User: The target is hydrogenase maturation protease, an enzyme that trims a hydrogenase subunit as it matures, and the binder is a 64-residue minibinder. Here are the chains.
Target sequence: MGCVNGMIKAIGIGNRLMMDDGIAIEILENLKNNLESMGIQVIIGETDFQSCFHQLKEDDFVIILDAAYSGKAAGSIHLYNLEEVITTYGETGFQHDMSIFDLMRLYSNPLRGCLIGIEAAEAGFGCELSEALKGVFNEICLEVERIICEKVRWFSGYVK
Starting binder: SPDIREILLAWARDVYDKSKSPYYKKYLAMMIRHLEKAIAKNKPLSDKLIKVMKRFLERAEKAQ

Predicted starting complex, target first:
């Protein structure tokens, strides 16, 4: 692949059988066409982390979407740098789908990117979002898209 | 016509018994419990839940 700079990749992780745990996947499926039109590769990872990780390259800017379980207001959005998350998140937070953070720790070079966490209201067996998240789903999608667009402009400004 | 709840339950139990994965066994146990409750209460499954369950069962079988 020559001297081509990395891409922006958006990865949604979670389990669709567990209500709000599927929120990242629902968001990215909603945004997929718009994001791809902007040159962003959308990866619906679900729980298959090895396949997702195989698609990542060292010079990529990686945006990971995941449900958060931090006790804050349902639907609130948390933004973290991936480097910061690797050093702190695995020590203090509930690890949703730990294999993604385990893979990040095993990776010899730090990945550039961010984690967008969406605060869950409920994570039980079921394929529908909680009523709390359904009620604000469109608002969450708009804000996530805004954040991703900002990262695209930032990344494009660096590589010009 | 066959009851999809009983079909999925039998399928989930078979995959559970054959699976060596703690990950898949955890979610298969939840699925089995849900299906047992749905049958006991005569509660239908949504089309979306049926699709999600089928997809999960297929992946769990493939992982064996």
How does the starting design sit on the target?

Expert: Its position is uncertain: the model gives no placement trustworthy enough to assign contacts. Everything I say about structure or binding is a model's expectation, not a measurement, and real binding may differ. The starting design is the first parent, the design each candidate is compared with.

User: Take H34V, L49M, with His34 on helix 2 and Leu49 on helix 3. Is this candidate predicted to bind the target weaker than the parent, or stronger?

Expert: What the old residues touch is unknown, since the parent has no reliable placement. Weaker, most likely, by a plain predicted margin, so the parent stays. Val34 and Met49 have no dependable contacts either. Both edits keep or add nonpolar character, and nothing in the model explains the loss.

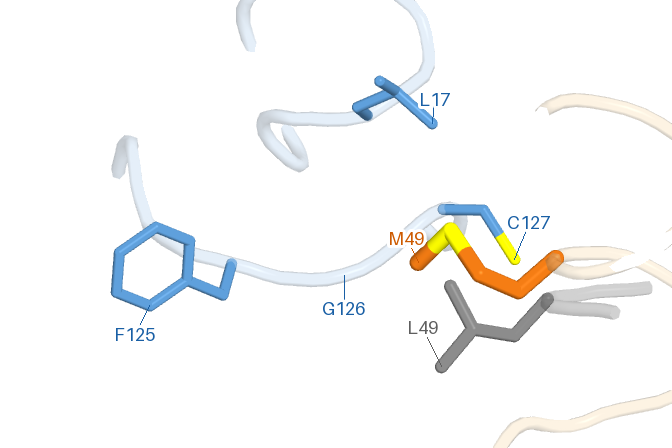
Close-up of L49M, with the old side chain in gray, the new one in orange and target residues Leu17, Phe125, Gly126 and Cys127 in blue. These views use one predicted model apiece and draw its polar contacts as dashes; the description keeps to bonds found in a majority of the models.

User: Next is Y27L, M30F, both on helix 2. Are these edits predicted to render the binder less effective at binding the target?

Expert: Neither Tyr27 nor Met30 has a known partner in the parent. Yes, less effective, the model predicts, and the parent is kept. The new pair is still without a settled position. Leu27 gives up an aromatic ring and a hydroxyl while Phe30 gains a ring, but the effects can't be separated.

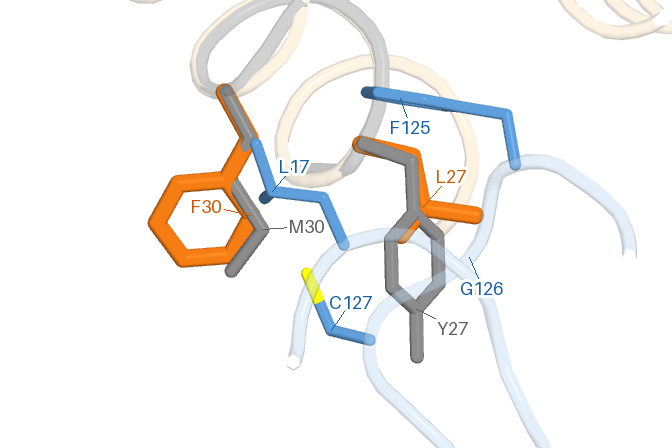
Close-up of M30F and Y27L, the old binder laid onto the new pose, with target residues Leu17, Phe125, Gly126 and Cys127.

User: On helix 3, consider M53L, F56L. Where is this candidate predicted to stand relative to the parent in terms of binding the target?

Expert: The partners of Met53 and Phe56 are unresolved. Behind the parent, by prediction, so the parent is unchanged. Leu53 and Leu56 bring no clear contacts. Leucine at 56 is nonpolar but lacks the aromatic ring, which may matter; the contacts can't confirm it.

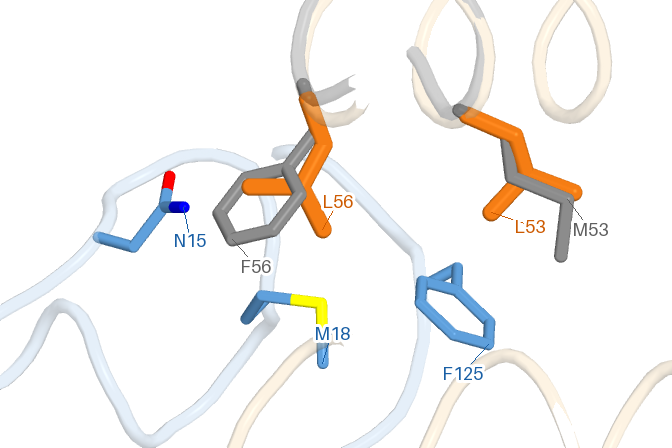
Close-up of F56L and M53L, the old binder laid onto the new pose, with target residues Asn15, Met18 and Phe125.

User: Now a bulkier helix 3: K48F, L49W, V52W. Relative to the parent, would these edits be expected to raise or lower binding to the target?

Expert: Lys48, Leu49 and Val52 have no assignable contacts. Lower it, most likely, so the candidate is dropped. The three aromatic side chains don't yield a reliable placement. Together they remove a positive charge and add much bulk, and either could be the problem.

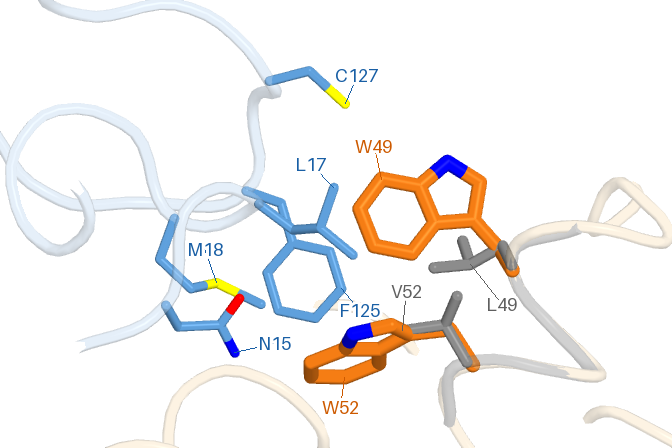
Close-up of V52W and L49W, the old binder laid onto the new pose, with target residues Asn15, Leu17, Met18, Phe125 and Cys127.

User: What's the likely effect of Y27W, H34W, K48R, with the first two on helix 2 and the last on helix 3?

Expert: The old residues' contacts are undefined. Likely a loss in binding, and the parent carries on. No trustworthy contacts appear for Trp27, Trp34 or Arg48. Arginine keeps the positive charge at 48, so charge loss there can't be the reason; the cause stays open.

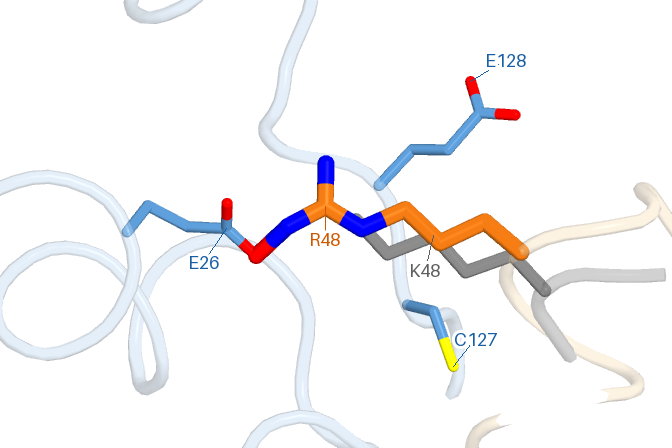
Close-up of K48R, with target residues Glu26, Cys127 and Glu128.

User: M53A, F56R shortens one helix 3 side chain and puts a charge on another. Is it predicted to improve the affinity of this binder for the target?

Expert: As before, Met53 and Phe56 have no contacts to report. No, predicted affinity drops, and the parent holds its place. Ala53 and Arg56 have none either. The swap removes nonpolar surface at both positions, a plausible but unproven reason.

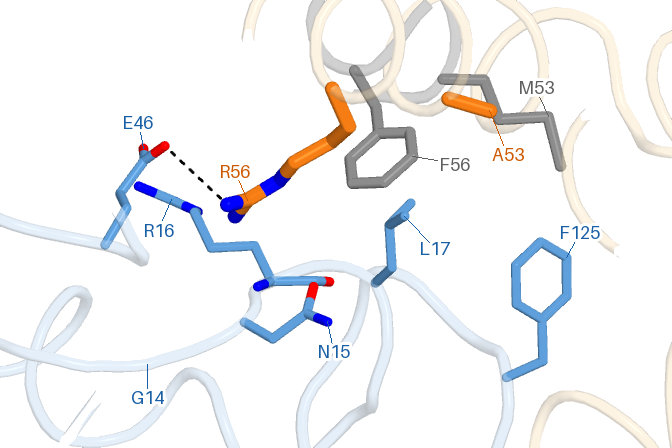
Close-up of F56R and M53A, with target residues Gly14, Asn15, Arg16, Leu17, Glu46 and Phe125.

User: Back on helix 2, there is Y27F, H34N. Is it predicted to bind weaker than the parent, or stronger?

Expert: Tyr27 and His34 can't be matched to target residues. Weaker, most likely, so neither edit is kept. Phe27 loses only a hydroxyl, and Asn34 is smaller but still polar. With no dependable placement, the model doesn't show which one costs predicted binding.

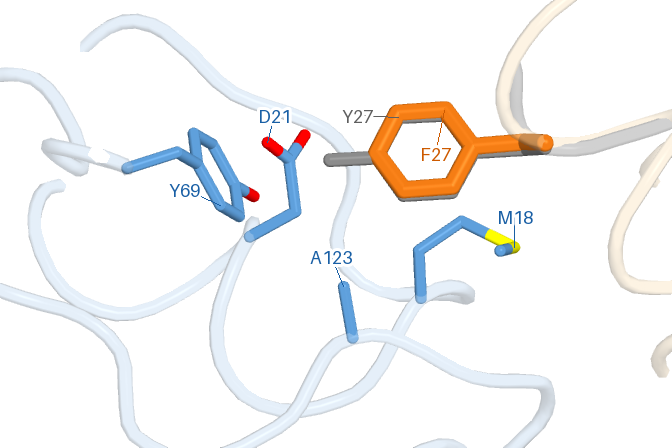
Close-up of Y27F, the old binder laid onto the new pose, with target residues Met18, Asp21, Tyr69 and Ala123.

User: M31V, S46W pairs a helix 2 position with one in the loop before helix 3. Is it predicted to render the binder less effective?

Expert: Met31 and Ser46 have no established contacts. Yes, less effective by prediction, and the parent remains. Val31 and Trp46 aren't placed reliably. Valine is the shorter side chain, so lost reach at 31 is possible, but the tryptophan clouds any judgment.

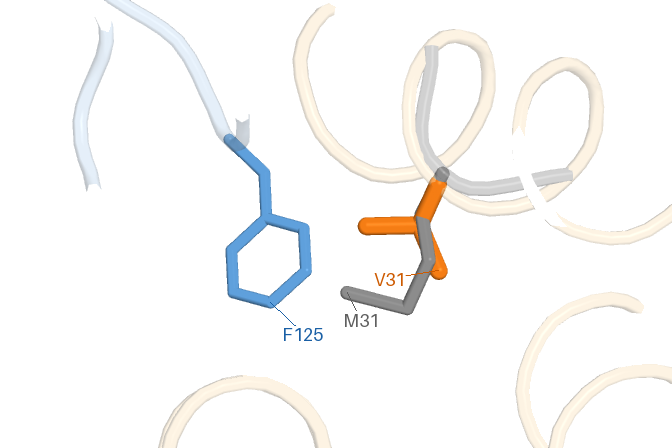
Close-up of M31V, the old binder laid onto the new pose, with target residue Phe125.

User: Consider Y23F on helix 2 with F56I on helix 3. Where is that candidate predicted to stand relative to the parent?

Expert: What Tyr23 and Phe56 touch is not clear. Behind the parent, the model expects, so the edits are discarded. Phe23 can no longer hydrogen-bond through a hydroxyl, and Ile56 has no ring. Either loss might contribute, though no contacts are available to test that.

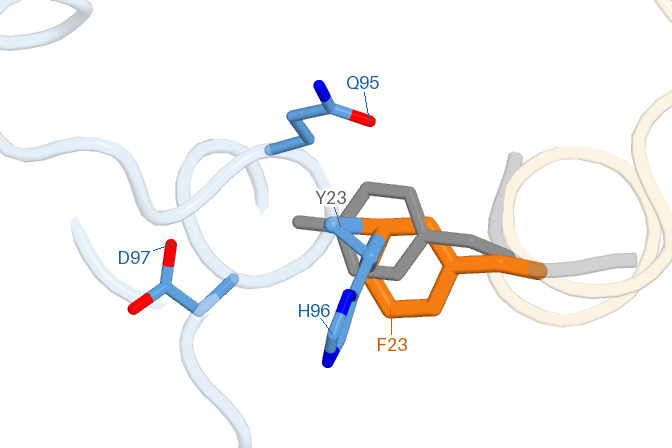
Close-up of Y23F, the old binder laid onto the new pose, with target residues Gln95, His96 and Asp97.

User: With H34I on helix 2 and L49W on helix 3, would binding be expected to rise or fall?

Expert: His34 and Leu49 are without defined partners. Fall, most likely, and the parent is retained. Neither Ile34 nor Trp49 gains a dependable contact. Both are nonpolar, so greasiness alone doesn't secure a better prediction; the contacts say no more.

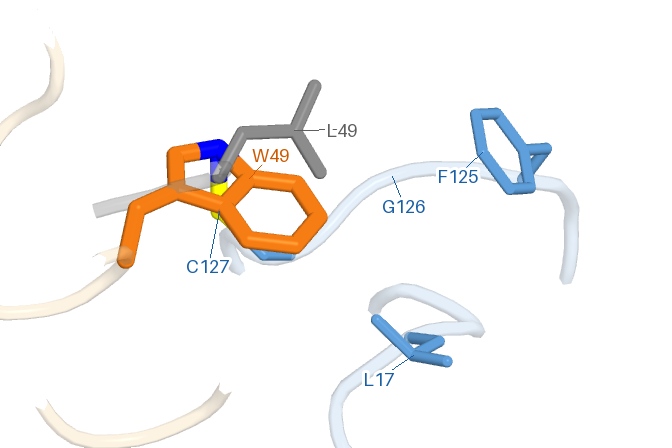
Close-up of L49W, with target residues Leu17, Phe125, Gly126 and Cys127.

User: What's the likely effect of K48F, F56M, both on helix 3?

Expert: No contacts can be given for Lys48 or Phe56. Likely a loss in binding, so the parent is unaltered. Phe48 and Met56 stay unplaced as well. Losing the positive charge at 48 or the ring at 56 could be to blame, and this pairing can't tell them apart.

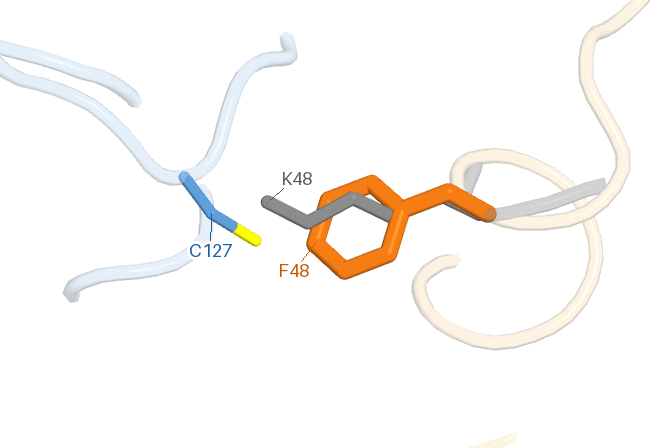
Close-up of K48F, the old binder laid onto the new pose, with target residue Cys127.

User: Y27H, L49F changes helix 2 and helix 3 together. Is it predicted to improve the affinity for the target?

Expert: The parent again offers no contacts for Tyr27 or Leu49. Yes, predicted affinity improves, and by a large margin, so this candidate becomes the parent. It also has contacts that can be read: His27 hydrogen-bonds to target Asn15 and lies against Met18, while Phe49 meets Phe125, Gly126 and Cys127. An aromatic side chain plausibly suits that last patch, but the two edits share the credit.

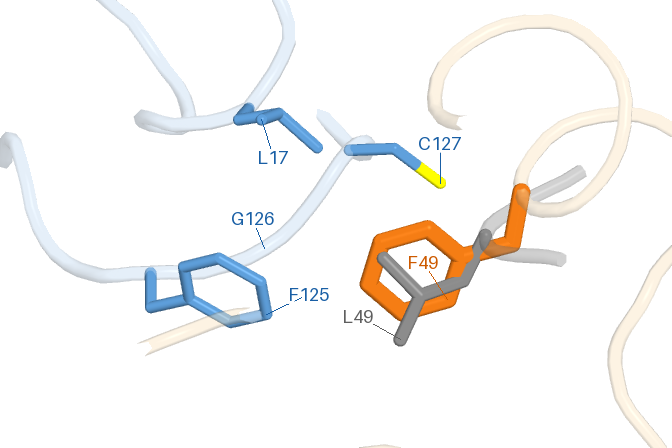
Close-up of L49F, with target residues Leu17, Phe125, Gly126 and Cys127.

User: From that parent, take H27Y on helix 2 with V52I and R59N on helix 3. Is the candidate predicted to bind weaker than the parent, or stronger?

Expert: His27 has the Asn15 and Met18 contacts just described. Val52 covers Arg16, Leu17 and Cys127, and Arg59 packs on Glu46 and forms a salt bridge with it. Stronger, most likely, by a plain margin, and all three edits carry forward. Tyr27 keeps Met18 but not the hydrogen bond, Ile52 keeps all of Val52's partners, and Asn59 only grazes Glu46, Thr47 and Asp48. Elsewhere, Tyr23 loses a hydrogen bond to Asn15, Tyr24 gains hydrogen bonds to Thr47, and Lys62 gains a salt bridge with Asp48. Those gains may outweigh the losses, but no single edit earns the credit.

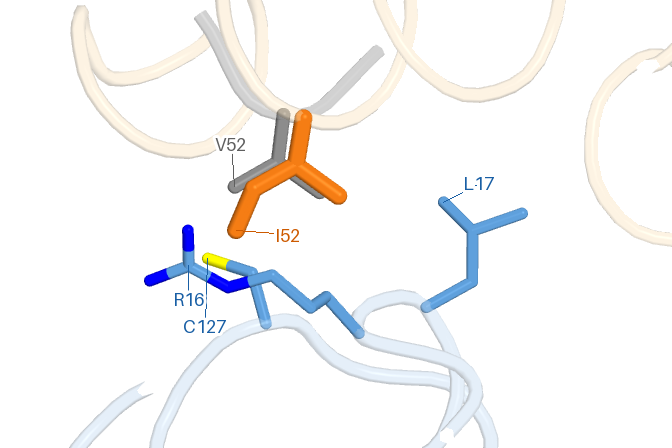
Close-up of V52I, with target residues Arg16, Leu17 and Cys127.

User: Y27A, F49A trims an aromatic side chain on each helix. Is it predicted to render the binder less effective?

Expert: Tyr27 rests on Met18, and Phe49 on Phe125, Gly126 and Cys127. Yes, far less effective by prediction, so the parent stays. Ala27 has only a glancing contact with Asn15, and Ala49 keeps Cys127 alone. Lys48 also loses its contact with Cys127, though Tyr23 gains a hydrogen bond to Asn15. The likely reason is lost nonpolar contact, shared between the two edits.

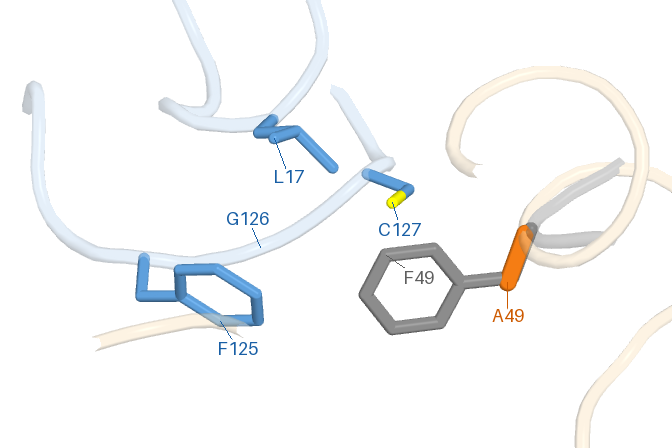
Close-up of F49A, with target residues Leu17, Phe125, Gly126 and Cys127.

User: Where is Y24E, I52V predicted to stand relative to the parent, with Tyr24 on helix 2 and Ile52 on helix 3?

Expert: Tyr24 packs against Thr47 and hydrogen-bonds to both its side chain and its backbone; Ile52 covers Arg16, Leu17 and Cys127. Far behind the parent, the model predicts, so the parent is kept. Glu24 holds no lasting target contact, while Val52 retains all three partners. The Lys62 salt bridge with Asp48 also goes, though Met53 gains Phe125. A negative charge near Glu46 and Asp48 is probably unwelcome, which points toward Y24E without isolating it.

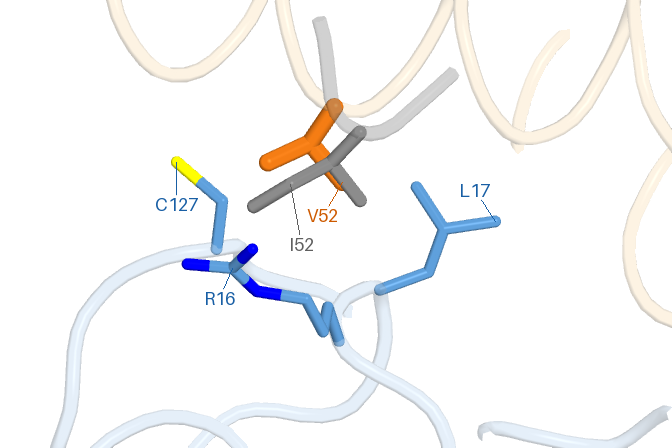
Close-up of I52V, with target residues Arg16, Leu17 and Cys127.

User: M30Q, F49H puts more polar side chains on both helices. Would it be expected to raise or lower binding?

Expert: Met30 touches Met18 and Phe125, and Phe49 has its three partners, Phe125, Gly126 and Cys127. Lower it, most likely, and by a lot; the edits are not kept. Gln30 retains only Phe125, and His49 only Cys127, while Lys48 again loses Cys127. Polar side chains probably suit this nonpolar surface poorly, though the two effects remain mixed.

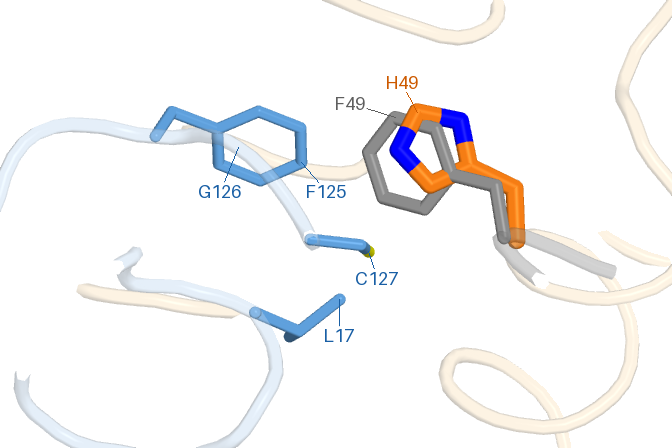
Close-up of F49H, with target residues Leu17, Phe125, Gly126 and Cys127.

User: What's the likely effect of Y27H on helix 2 with N59F on helix 3?

Expert: Tyr27 lies on Met18, and Asn59 makes only light contact with Glu46, Thr47 and Asp48. Likely a plain gain in binding, so this candidate is the new parent. His27 keeps Met18, and Phe59 packs more firmly on Glu46 and Asp48. Tyr23 regains its hydrogen bond to Asn15 and Lys62 adds packing on Asp48, while Arg55 loses a salt bridge with Glu46. Phe59's larger surface may help, but Y27H came with it.

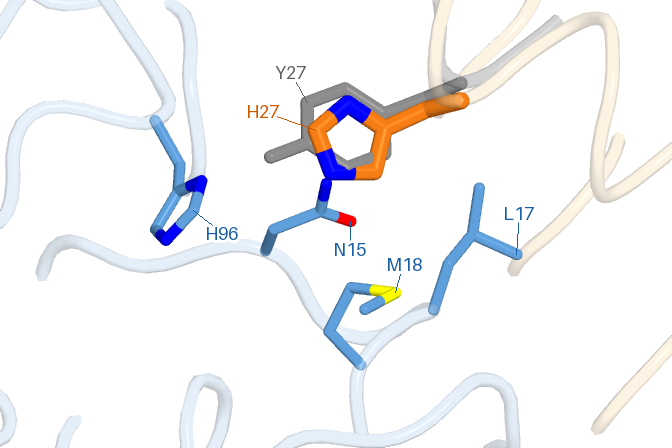
Close-up of Y27H, with target residues Asn15, Leu17, Met18 and His96.

User: Is M31V on helix 2, with K62R on helix 3, predicted to improve the affinity for the target?

Expert: Met31 reaches Leu17 and Phe125; Lys62 packs on Asp48 and forms a salt bridge with it. No, predicted affinity drops, and the parent holds. Val31 keeps Phe125 but not Leu17, and Arg62 keeps the salt bridge without the packing. Phe49 also loses Gly126, though Arg55 regains its salt bridge with Glu46. Valine's smaller size probably accounts for the missing Leu17 contact, but not necessarily for the whole drop.

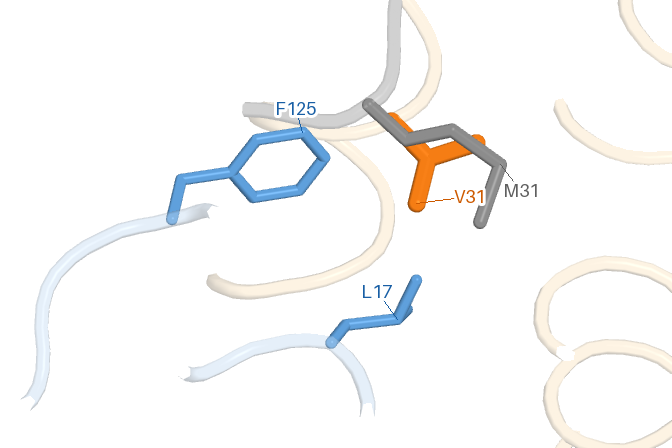
Close-up of M31V, with target residues Leu17 and Phe125.

User: Try M53I, K62R, both on helix 3. Is it predicted to bind weaker than the parent, or stronger?

Expert: Met53 packs on Phe125, and Lys62 has the same two interactions with Asp48. Weaker, most likely, so the parent is unchanged. Ile53 loses Phe125 and makes only slight contact with Leu17. Arg62 again keeps the salt bridge but not the packing, and Phe49 again loses Gly126. Since both arginine and lysine are positive, charge alone doesn't explain the result.

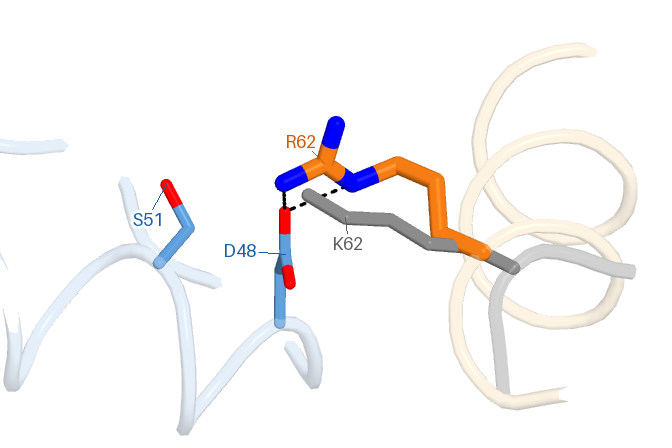
Close-up of K62R, with target residues Asp48 and Ser51.

User: Which design stands as the overall best, and how does it differ from the start?

Expert: It is the parent that came from Y27H, N59F. Against the starting design it carries Y27H, L49F, V52I and R59F. Its predicted binding is far better than the start's, and its modelled placement is now confident.
Final binder: SPDIREILLAWARDVYDKSKSPYYKKHLAMMIRHLEKAIAKNKPLSDKFIKIMKRFLEFAEKAQ

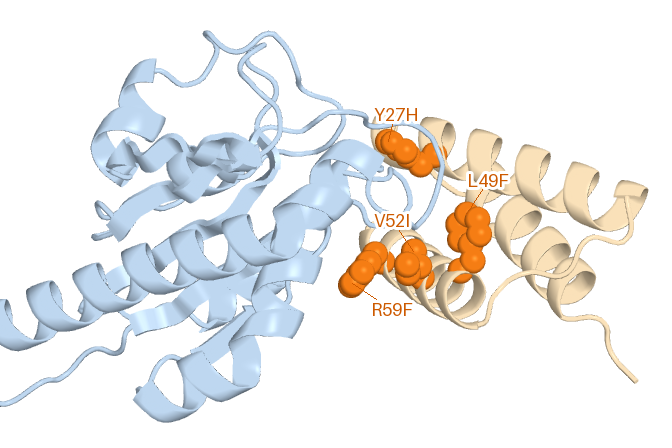
The whole final complex, with the target in pale blue, the binder in pale orange and the side chains that differ from the start as orange spheres.

User: What, then, does this target want from a binder?

Expert: The predictions favor two helices that present a nonpolar center with polar and charged contacts around it. At the center, Phe49 covers target Phe125, Gly126 and Cys127. Every other replacement tried there came in a losing candidate, including tryptophan, so a ring alone is no guarantee. Met30, Met31 and Met53 also reach Phe125, and their tested replacements all sat in losing candidates. Phe56 meets Asn15 and Leu17, and it too has no winning substitute.

Position 52 seems to want a medium-sized nonpolar side chain: isoleucine and valine make the same contacts. Position 27 is more tolerant, since both histidine and tyrosine appear in improved candidates and touch Met18, while alanine appears in a much weaker predicted one.

Around the edge, Tyr23 and Tyr24 offer hydrogen bonds to Asn15 and Thr47. Lys48 pairs with Glu26 and Glu128, despite lying near Arg16, and Lys62 pairs with Asp48. Phe59 adds packing on Glu46 and Asp48.

What to avoid, on these predictions, is a small or polar side chain at 49, an acidic one at 24, and arginine in place of Lys62. Because edits always came in groups, each of these lessons is a lead to test singly, not a settled rule.